Interviewer: The target is a winged helix family transcriptional regulator from Actinomycetes, possibly one domain of it: MIKVQEISIDPSTRRAWRAGEEITLSRKEFDLVHALITRAGDIVTRDELMREVWHTSFWTSSKTIDVHLGWVRRKLGDDSRRPHLITTIRGKGLRFEKSSPAA

The starting nanobody, numbered sequentially along its chain, is: QVQLVESGGGLVQAGGSLRLSCAASGNISSRYEVGWYRQTPGSQRELVATIEINRRTNAGNTNYVDSVKGRFTISGDNAKNTVYLQMSSLKPEDTAVYYCNLDPEMSGRRYDPDYWGQGTQVTVSS

In silico complex, binder last:
């Protein structure tokens, strides 16, 4: 069980919760959250995400990360304009925040 | 090994419809994800739609990118190991080579390869 802020995941069962309420993530959505939350506070590069979640960095547009991030933010309750969970770091990658900026 | 063959592409006028097929053969797991991607010259492959297949429950959870919502429908036929992309209200900007991708549900901590078909051309004329 990994918990950061109000988000919890269990990699062994591939289950996820938001503030104690179970949420359903697709396989890719779960893998994206898992890659980020295990490295909370650190930047995970777009190349790392393409390799680890989509198993390819050459053929597929990295826009697929942004598509899935949008779906993930909606399910996690993360505001895409002022996110408190997952921050886009321009030119570098994504970071799962250890704590909310407003907290 | 898994092999994927796309079919159903062609030339269609704007507003028209096509149904693409992605037939899978080989040693296919009971749970897997199929994605349709499309590619124009000079670009990388971009996601269009996904379906998560569970052959034991017949579950088929779907997701779509915004540009195709309401126009495209992804579906599966587990008896035929085939995934379809029904494309309606086609626009010239939907012109691309469409590829299916199969991501088998295997150990999630290993970088197992996914599979790609060779693609099928869709051309939408104005």
């Amino acid at each position: 069980m990994i918990k950061v802020q109000e988000i919890s995941i269990d990699p062994s069962t591939r289950r996820a919760w938001r503030a104690g309420e179970e949420i359903t993530l697709s396989r890719k959505e779960f893998d994206l959250v898992h890659a980020l939350i295990t490295r909370a506070g650190d930047i995970v590069t777009r190349d790392e995400l393409m390799r680890e979640v989509w198993h390819t960095s050459f053929w597929t547009s990295s826009k697929t990360i942004d598509v899935h991030l949008g779906w993930v933010r909606r399910k996690l309750g993360d505001d895409s304009r002022r996110p408190h969970l997952i921050t886009t770091i321009r030119g570098k990658g994504l970071r799962f925040e250890k704590s909310s900026p407003a907290a | 090994q898994v092999q994927l063959v796309e079919s159903g592409g062609g030339l269609v006028q704007a507003g028209g419809s096509l149904r693409l097929s992605c037939a899978a053969s080989g040693n296919i797991s009971s749970r897997y994800e199929v994605g349709w991607y499309r590619q124009t010259p000079g670009s990388q492959r971009e996601l269009v739609a996904t379906i998560e297949i569970n052959r034991r429950t017949n579950a088929g959870n779907t997701n779509y990118v915004d540009s195709v919502k309401g126009r495209f429908t992804i579906s599966g036929d587990n008896a035929k190991n085939t995934v379809y992309l029904q494309m309606s209200s086609l626009k010239p900007e939907d012109t691309a080579v469409y590829y299916c991708n199969l991501d088998p549900e295997m150990s999630g901590r290993r970088y197992d390869p996914d599979y790609w078909g060779q693609g099928t051309q869709v051309t939408v004329s104005s």

Designer: Every structure and binding effect here is computed, and however plausible, none is a measurement.

Interviewer: What does E52F/D103N/E105L do to the starting design, our reference?

Designer: It ranks far lower, with no reliable binding pose. In the reference, the binder's Glu52 in CDR2 rests on target Ser26 and hydrogen-bonds to the Arg27 backbone. In CDR3, Asp103 forms salt bridges with target Arg27 and Lys28, while Glu105 grazes Arg27. Removing three acids beside this basic patch may be the problem.

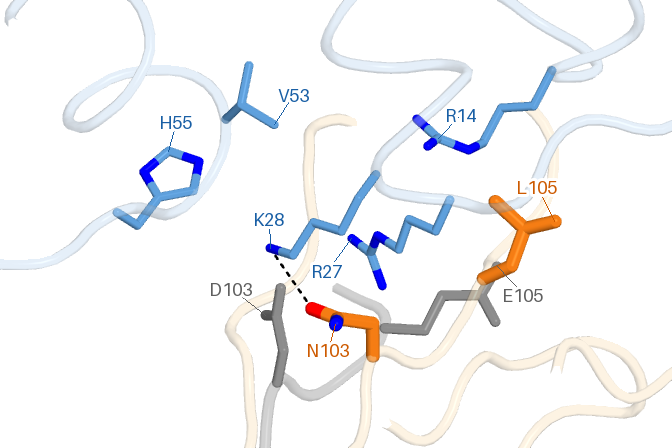
D103N and E105L near target Arg27 and Lys28, with old side chains gray, new ones orange and target residues blue. Here and below, any dashes link polar atoms that lie close in one sampled model; the text counts only contacts that most of the models share.

Interviewer: And E52L alone?

Designer: That is predicted to be tolerated, leaving the reference unchanged. Leucine gives up the hydrogen bond and only brushes target Thr24 and Ser26. The binder's Thr50 gains contact with target Trp71, which may compensate.

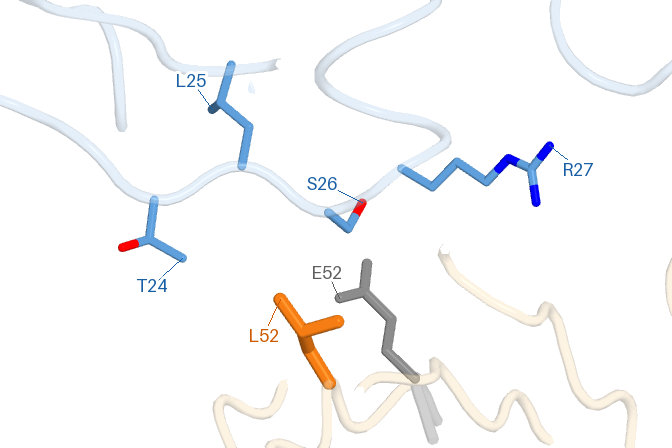
E52L beside target Thr24, Ser26 and Arg27.

Interviewer: What about Y111F in CDR3?

Designer: It ranks about the same. The binder's Tyr111 lies against the target's Arg51 and Glu52, whereas phenylalanine, lacking the hydroxyl, makes no lasting contact. That interaction appears to contribute little.

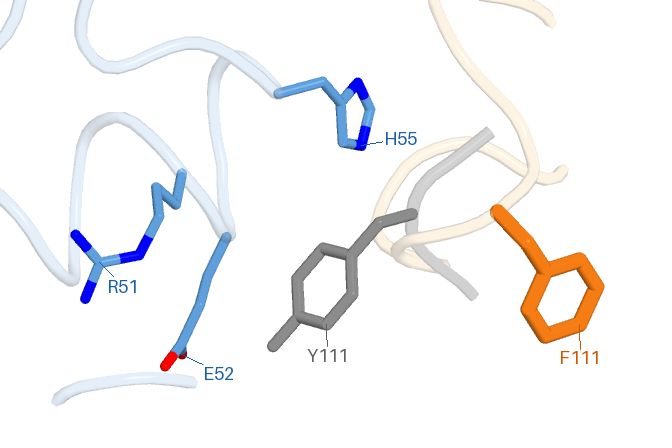
Y111F with target Arg51, Glu52 and His55.

Interviewer: Suppose it comes as part of D103G/Y111F/D114Y?

Designer: That design is expected to reduce affinity sharply, and its placement becomes uncertain. Y111F is harmless alone, so suspicion falls on the other mutations. Glycine cannot make Asp103's salt bridges, and tyrosine adds bulk where CDR3's Asp114 just reaches target Trp54.

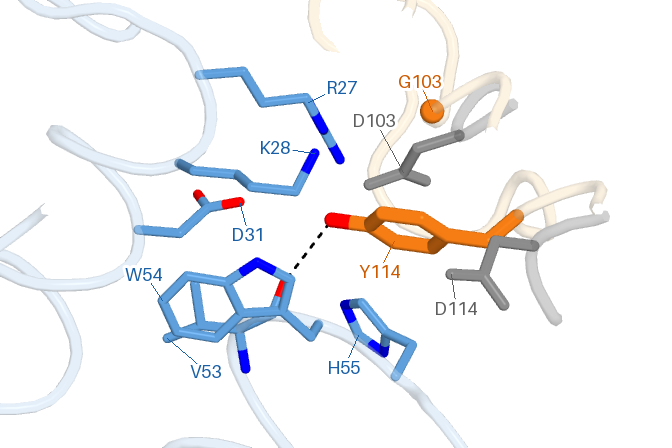
D103G and D114Y near target Arg27, Lys28 and Trp54.

Interviewer: How does R109Y/Y111E/D112S compare?

Designer: Predicted binding is essentially unchanged. Binder position 109 has no stable contact either way, Glu111 loses the tyrosine's packing, and Ser112 skims target His55 as the aspartate does. This stretch of CDR3 seems indifferent to considerable changes in charge.

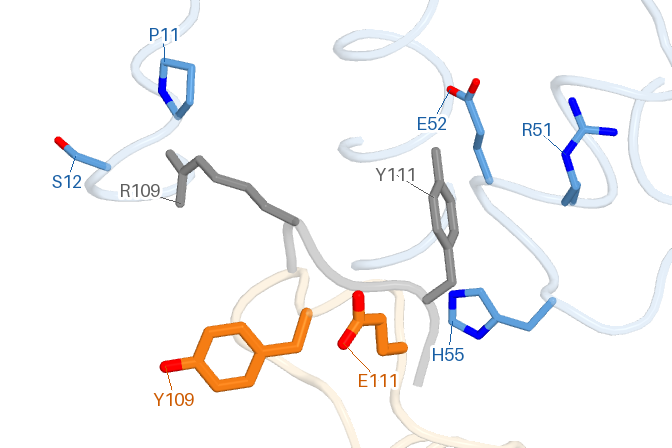
R109Y and Y111E with target Arg51, Glu52 and His55.

Interviewer: And D103S/Y111G/D112N?

Designer: It ranks level with the reference, which stays. Ser103 replaces the salt bridges with a hydrogen bond to target Lys28, and the binder's Glu105 gains a backbone hydrogen bond to Arg27. Gly111 makes no persistent contact, and Asn112 still grazes His55. So a charge at 103 is not indispensable, perhaps because other polar contacts can substitute.

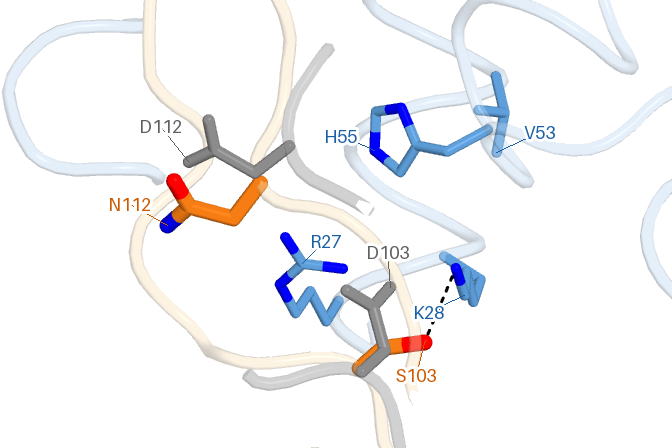
D103S and D112N near target Arg27, Lys28 and His55.

Interviewer: What happens with E33Y/D103H/R109Y?

Designer: The design is predicted to bind much more weakly, and no dependable complex emerges. In the reference, CDR1's Glu33 lightly touches target Lys28, while Arg109 has no regular partner. Rings replacing the acids at 33 and 103 could crowd the basic patch and weaken its attraction, but their effects cannot be separated.

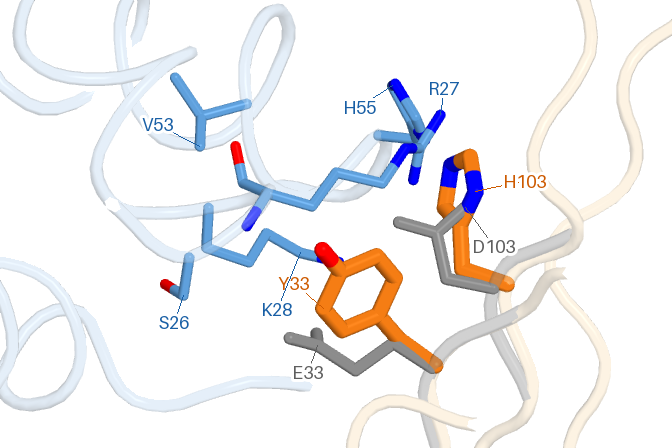
E33Y and D103H, laid onto the reference pose, near target Arg27 and Lys28.

Interviewer: What about E33F/E52G/D112S?

Designer: This is predicted to be severely damaging, leaving no trustworthy pose. D112S has already appeared in a tolerated design, so the likelier cause is losing both binder glutamates near target Ser26, Arg27 and Lys28. Glycine may also loosen CDR2.

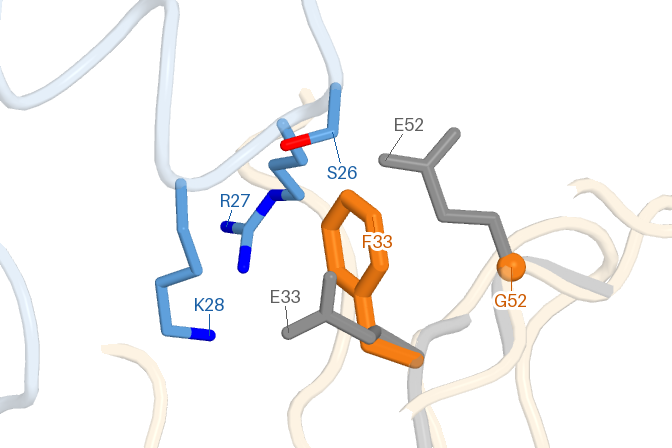
E33F and E52G, laid onto the reference pose, beside target Ser26, Arg27 and Lys28.

Interviewer: Where does D103N/R109Q/Y111W land?

Designer: It ranks lower, again without a convincing pose. Asparagine keeps Asp103's shape but removes the charge that pairs with target Arg27 and Lys28. Yet serine is accepted there in another combination, so charge cannot be the whole explanation. The bulky Trp111 or the change at 109 may contribute.

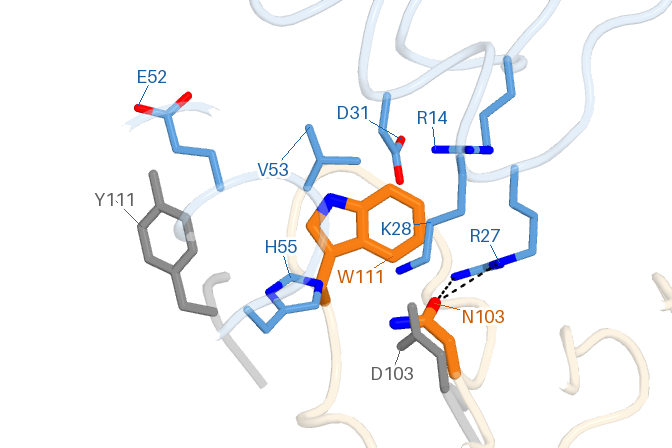
D103N and Y111W with target Arg27, Lys28, Glu52 and His55.

Interviewer: And E52K/D103K/E105D?

Designer: A large reduction in affinity is expected, and the binding mode is unresolved. Position 105 stays acidic, but two lysines replace acids that contact target Arg27 and, for Asp103, Lys28. Repulsion between positive charges is a reasonable inference.

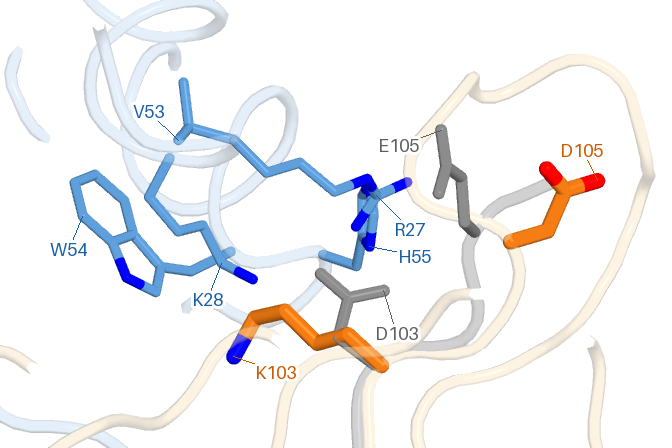
D103K and E105D, laid onto the reference pose, near target Arg27 and Lys28.

Interviewer: What does E52D do by itself?

Designer: It is predicted to bind more tightly and becomes the reference. The shorter Asp52 still rests on target Ser26 but loses the hydrogen bond to Arg27. Meanwhile the binder's Glu33 packs against Arg27 and hydrogen-bonds to the backbones of Arg27 and Lys28. Shortening the acid may let CDR1 settle against the start of that helix, where backbone NH groups welcome a carboxylate.

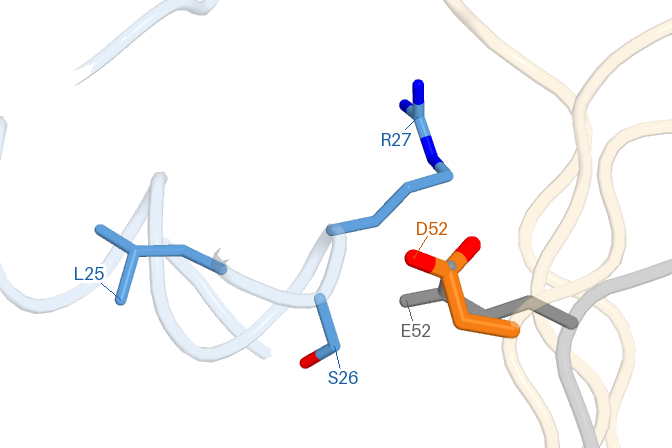
E52D beside target Leu25, Ser26 and Arg27.

Interviewer: Building on that, what about R31M/M106T/S107Y?

Designer: It ranks far lower. Position 31 in CDR1 has no steady contact before or after. In CDR3, Thr106 loses methionine's light touch on target Arg14 and Arg27, and Tyr107 merely brushes Ser12 and Thr13. The binder's Glu33 also loses its hydrogen bond to Arg27. These small changes don't fully explain so large a drop.

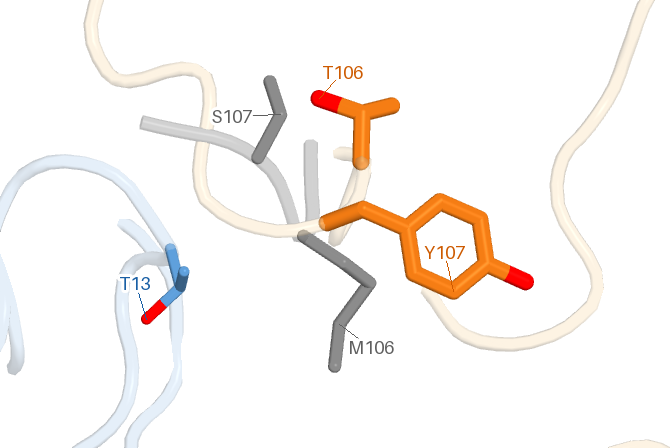
M106T and S107Y, with the old binder laid onto the new pose, near target Thr13.

Interviewer: And D103E?

Designer: That mutation is predicted to be damaging. Glutamate keeps both salt bridges, but the binder's Glu33 loses its backbone hydrogen bonds to target Arg27 and Lys28, and binder Lys69 approaches the similarly charged target Arg74. The longer side chain may shift the whole nanobody at the expense of other contacts.

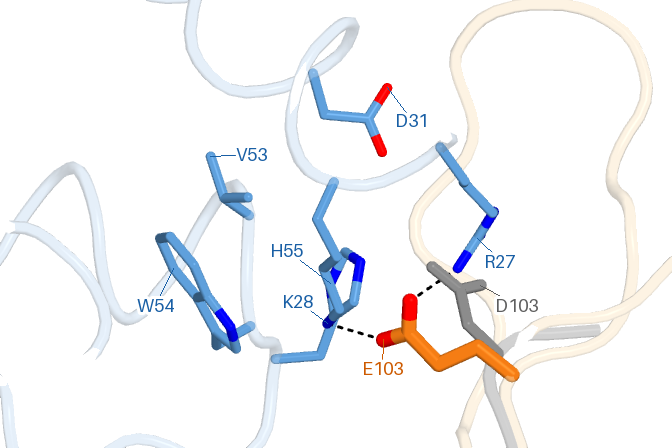
D103E with target Arg27, Lys28 and Asp31.

Interviewer: How does E105N fare?

Designer: It is expected to reduce affinity. Glu105 only grazes target Arg27, whereas asparagine packs against it and makes a backbone hydrogen bond. The added contacts don't explain the decline, though losing a negative charge near the arginine might.

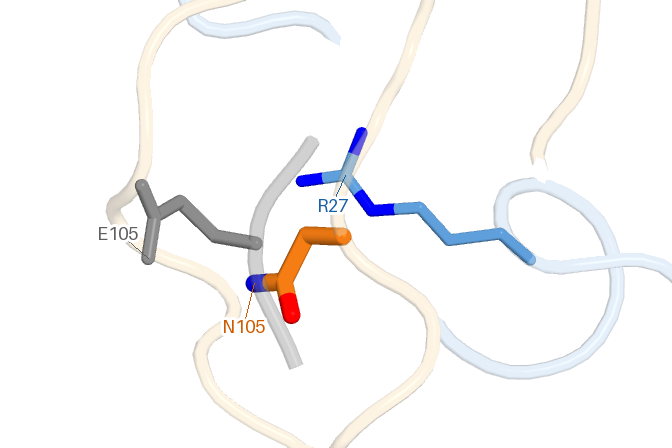
E105N beside target Arg27.

Interviewer: What about R31M/E33T/P113S?

Designer: This design ranks higher and takes over as the reference. Met31 now lies against target Arg27, where the binder's arginine has no stable contact. Thr33 keeps glutamate's packing on Lys28 but not its hydrogen bonds, and Ser113 in CDR3 loses proline's slight contact with His55.

The binder's Asp52 now hydrogen-bonds to the Arg27 backbone and Asn61 meets Ser26. Asp103 loses its salt bridge to Arg27 but escapes the nearby negative charge of target Asp31. The patch seems to reorganize, and no single mutation can take the credit.

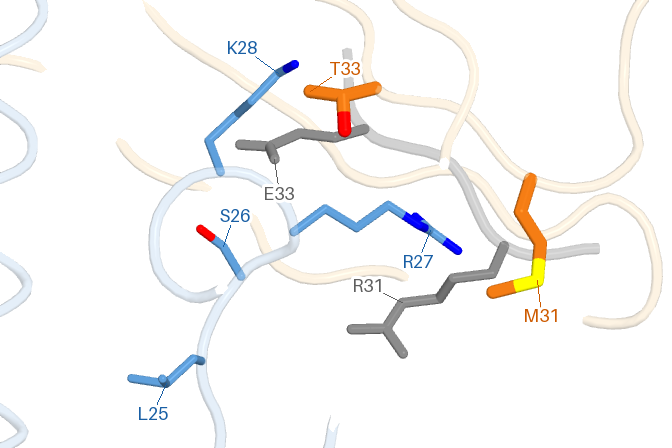
R31M and E33T near target Ser26, Arg27 and Lys28.

Interviewer: And S107Y on its own?

Designer: It is predicted to be tolerated, with no gain, so it is not kept. The binder's Ser107 skims target His55, while tyrosine lies against Arg14. This suggests tyrosine alone may not explain the earlier drop, although the background now differs.

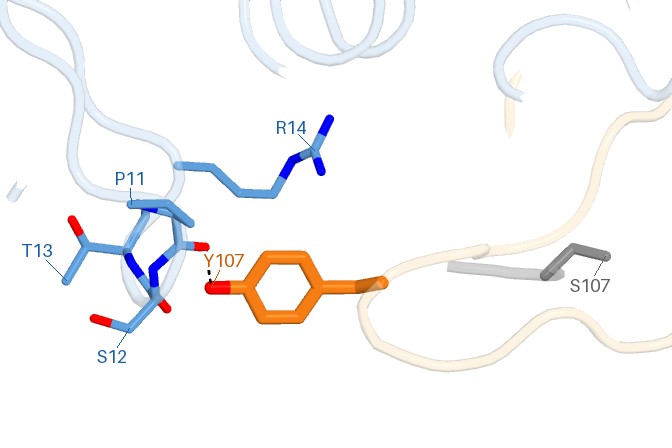
S107Y, with the old binder laid onto the new pose, near target Ser12, Thr13 and Arg14.

Interviewer: What does D52S do?

Designer: Much weaker binding is predicted, with no credible pose. The binder's Asp52 packs against target Ser26 and Arg27 and hydrogen-bonds to the Arg27 backbone, and serine is shorter and uncharged. Leucine is tolerated in the starting design, so the aspartate may have become critical only once Glu33 was gone.

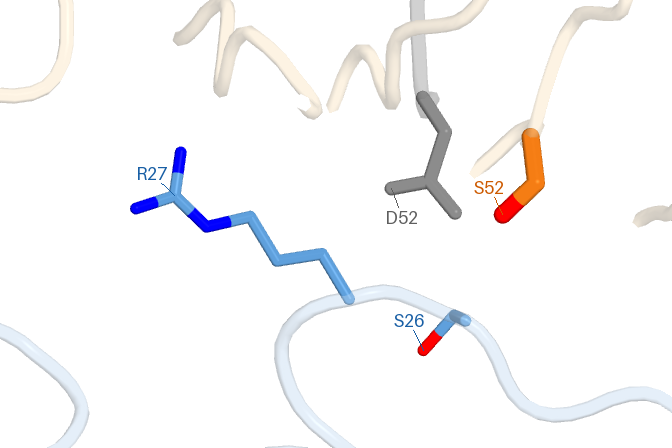
D52S beside target Ser26 and Arg27.

Interviewer: And Y32W/I53T/D114S?

Designer: The combination is expected to enhance affinity and becomes the reference. In CDR1, Trp32 keeps tyrosine's backbone hydrogen bond to target Arg27 and adds packing against Arg14 and Arg27, a natural pairing for a broad aromatic ring. Thr53 in CDR2 preserves isoleucine's backbone bond to Arg27. Ser114 trades aspartate's packing on Thr56 for glancing contacts with Trp54, His55 and Thr56.

The binder also loses Met31's packing and Glu105's salt bridge with Arg27, plus a hydrogen bond from Asp103 to His55. Tryptophan is an appealing explanation for the gain, but it is never isolated.

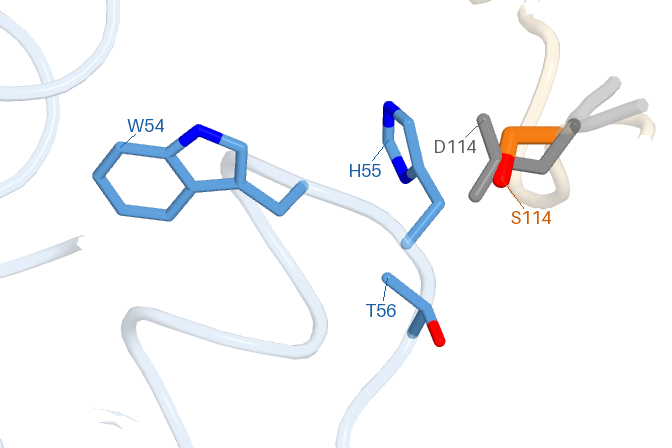
D114S near target Trp54, His55 and Thr56.

Interviewer: Which design is best overall?

Designer: That one, carrying R31M/Y32W/E33T/E52D/I53T/P113S/D114S. It ranks far higher than the start and has a confidently modelled interface. Its sequence is: QVQLVESGGGLVQAGGSLRLSCAASGNISSMWTVGWYRQTPGSQRELVATIDTNRRTNAGNTNYVDSVKGRFTISGDNAKNTVYLQMSSLKPEDTAVYYCNLDPEMSGRRYDSSYWGQGTQVTVSS

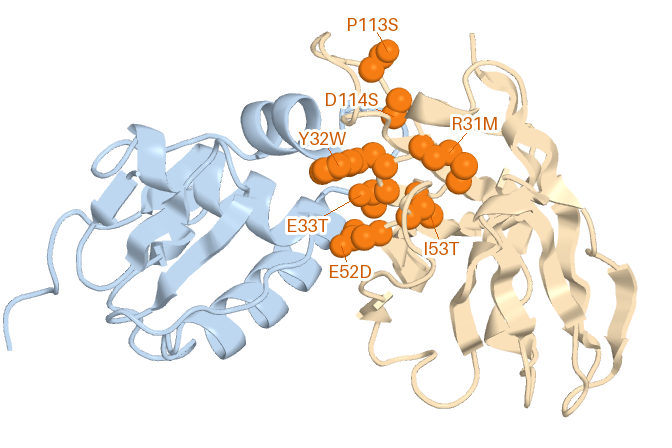
The final complex, with the target pale blue, the binder pale orange and side chains that differ from the start as orange spheres.

Interviewer: So what does this target want from a binder?

Designer: The predictions favor loops fitted around target Ser26, Arg27 and Lys28. That means a short acid at binder position 52 for the Arg27 backbone, and aspartate rather than glutamate at 103 for Lys28. The best design adds a broad aromatic at 32 against Arg14 and Arg27, a small threonine at 33, and backbone hydrogen bonds from 32 and 53.

The framework supplies the other surface, though no mutation tests it. Binder Tyr37, Gln44, Arg45 and Trp116 engage the target loop from Phe58 to Ser61, and Glu46 pairs with Lys63. Leu47 and Asn63 cover target Trp71, and Val65 meets Val67.

Positions 109, 111 and 112 accept varied side chains with no predicted gain. The predictions argue against serine replacing Asp52, asparagine replacing Glu105, and combinations that swap several acids near Arg27 and Lys28 for lysines or bulky rings.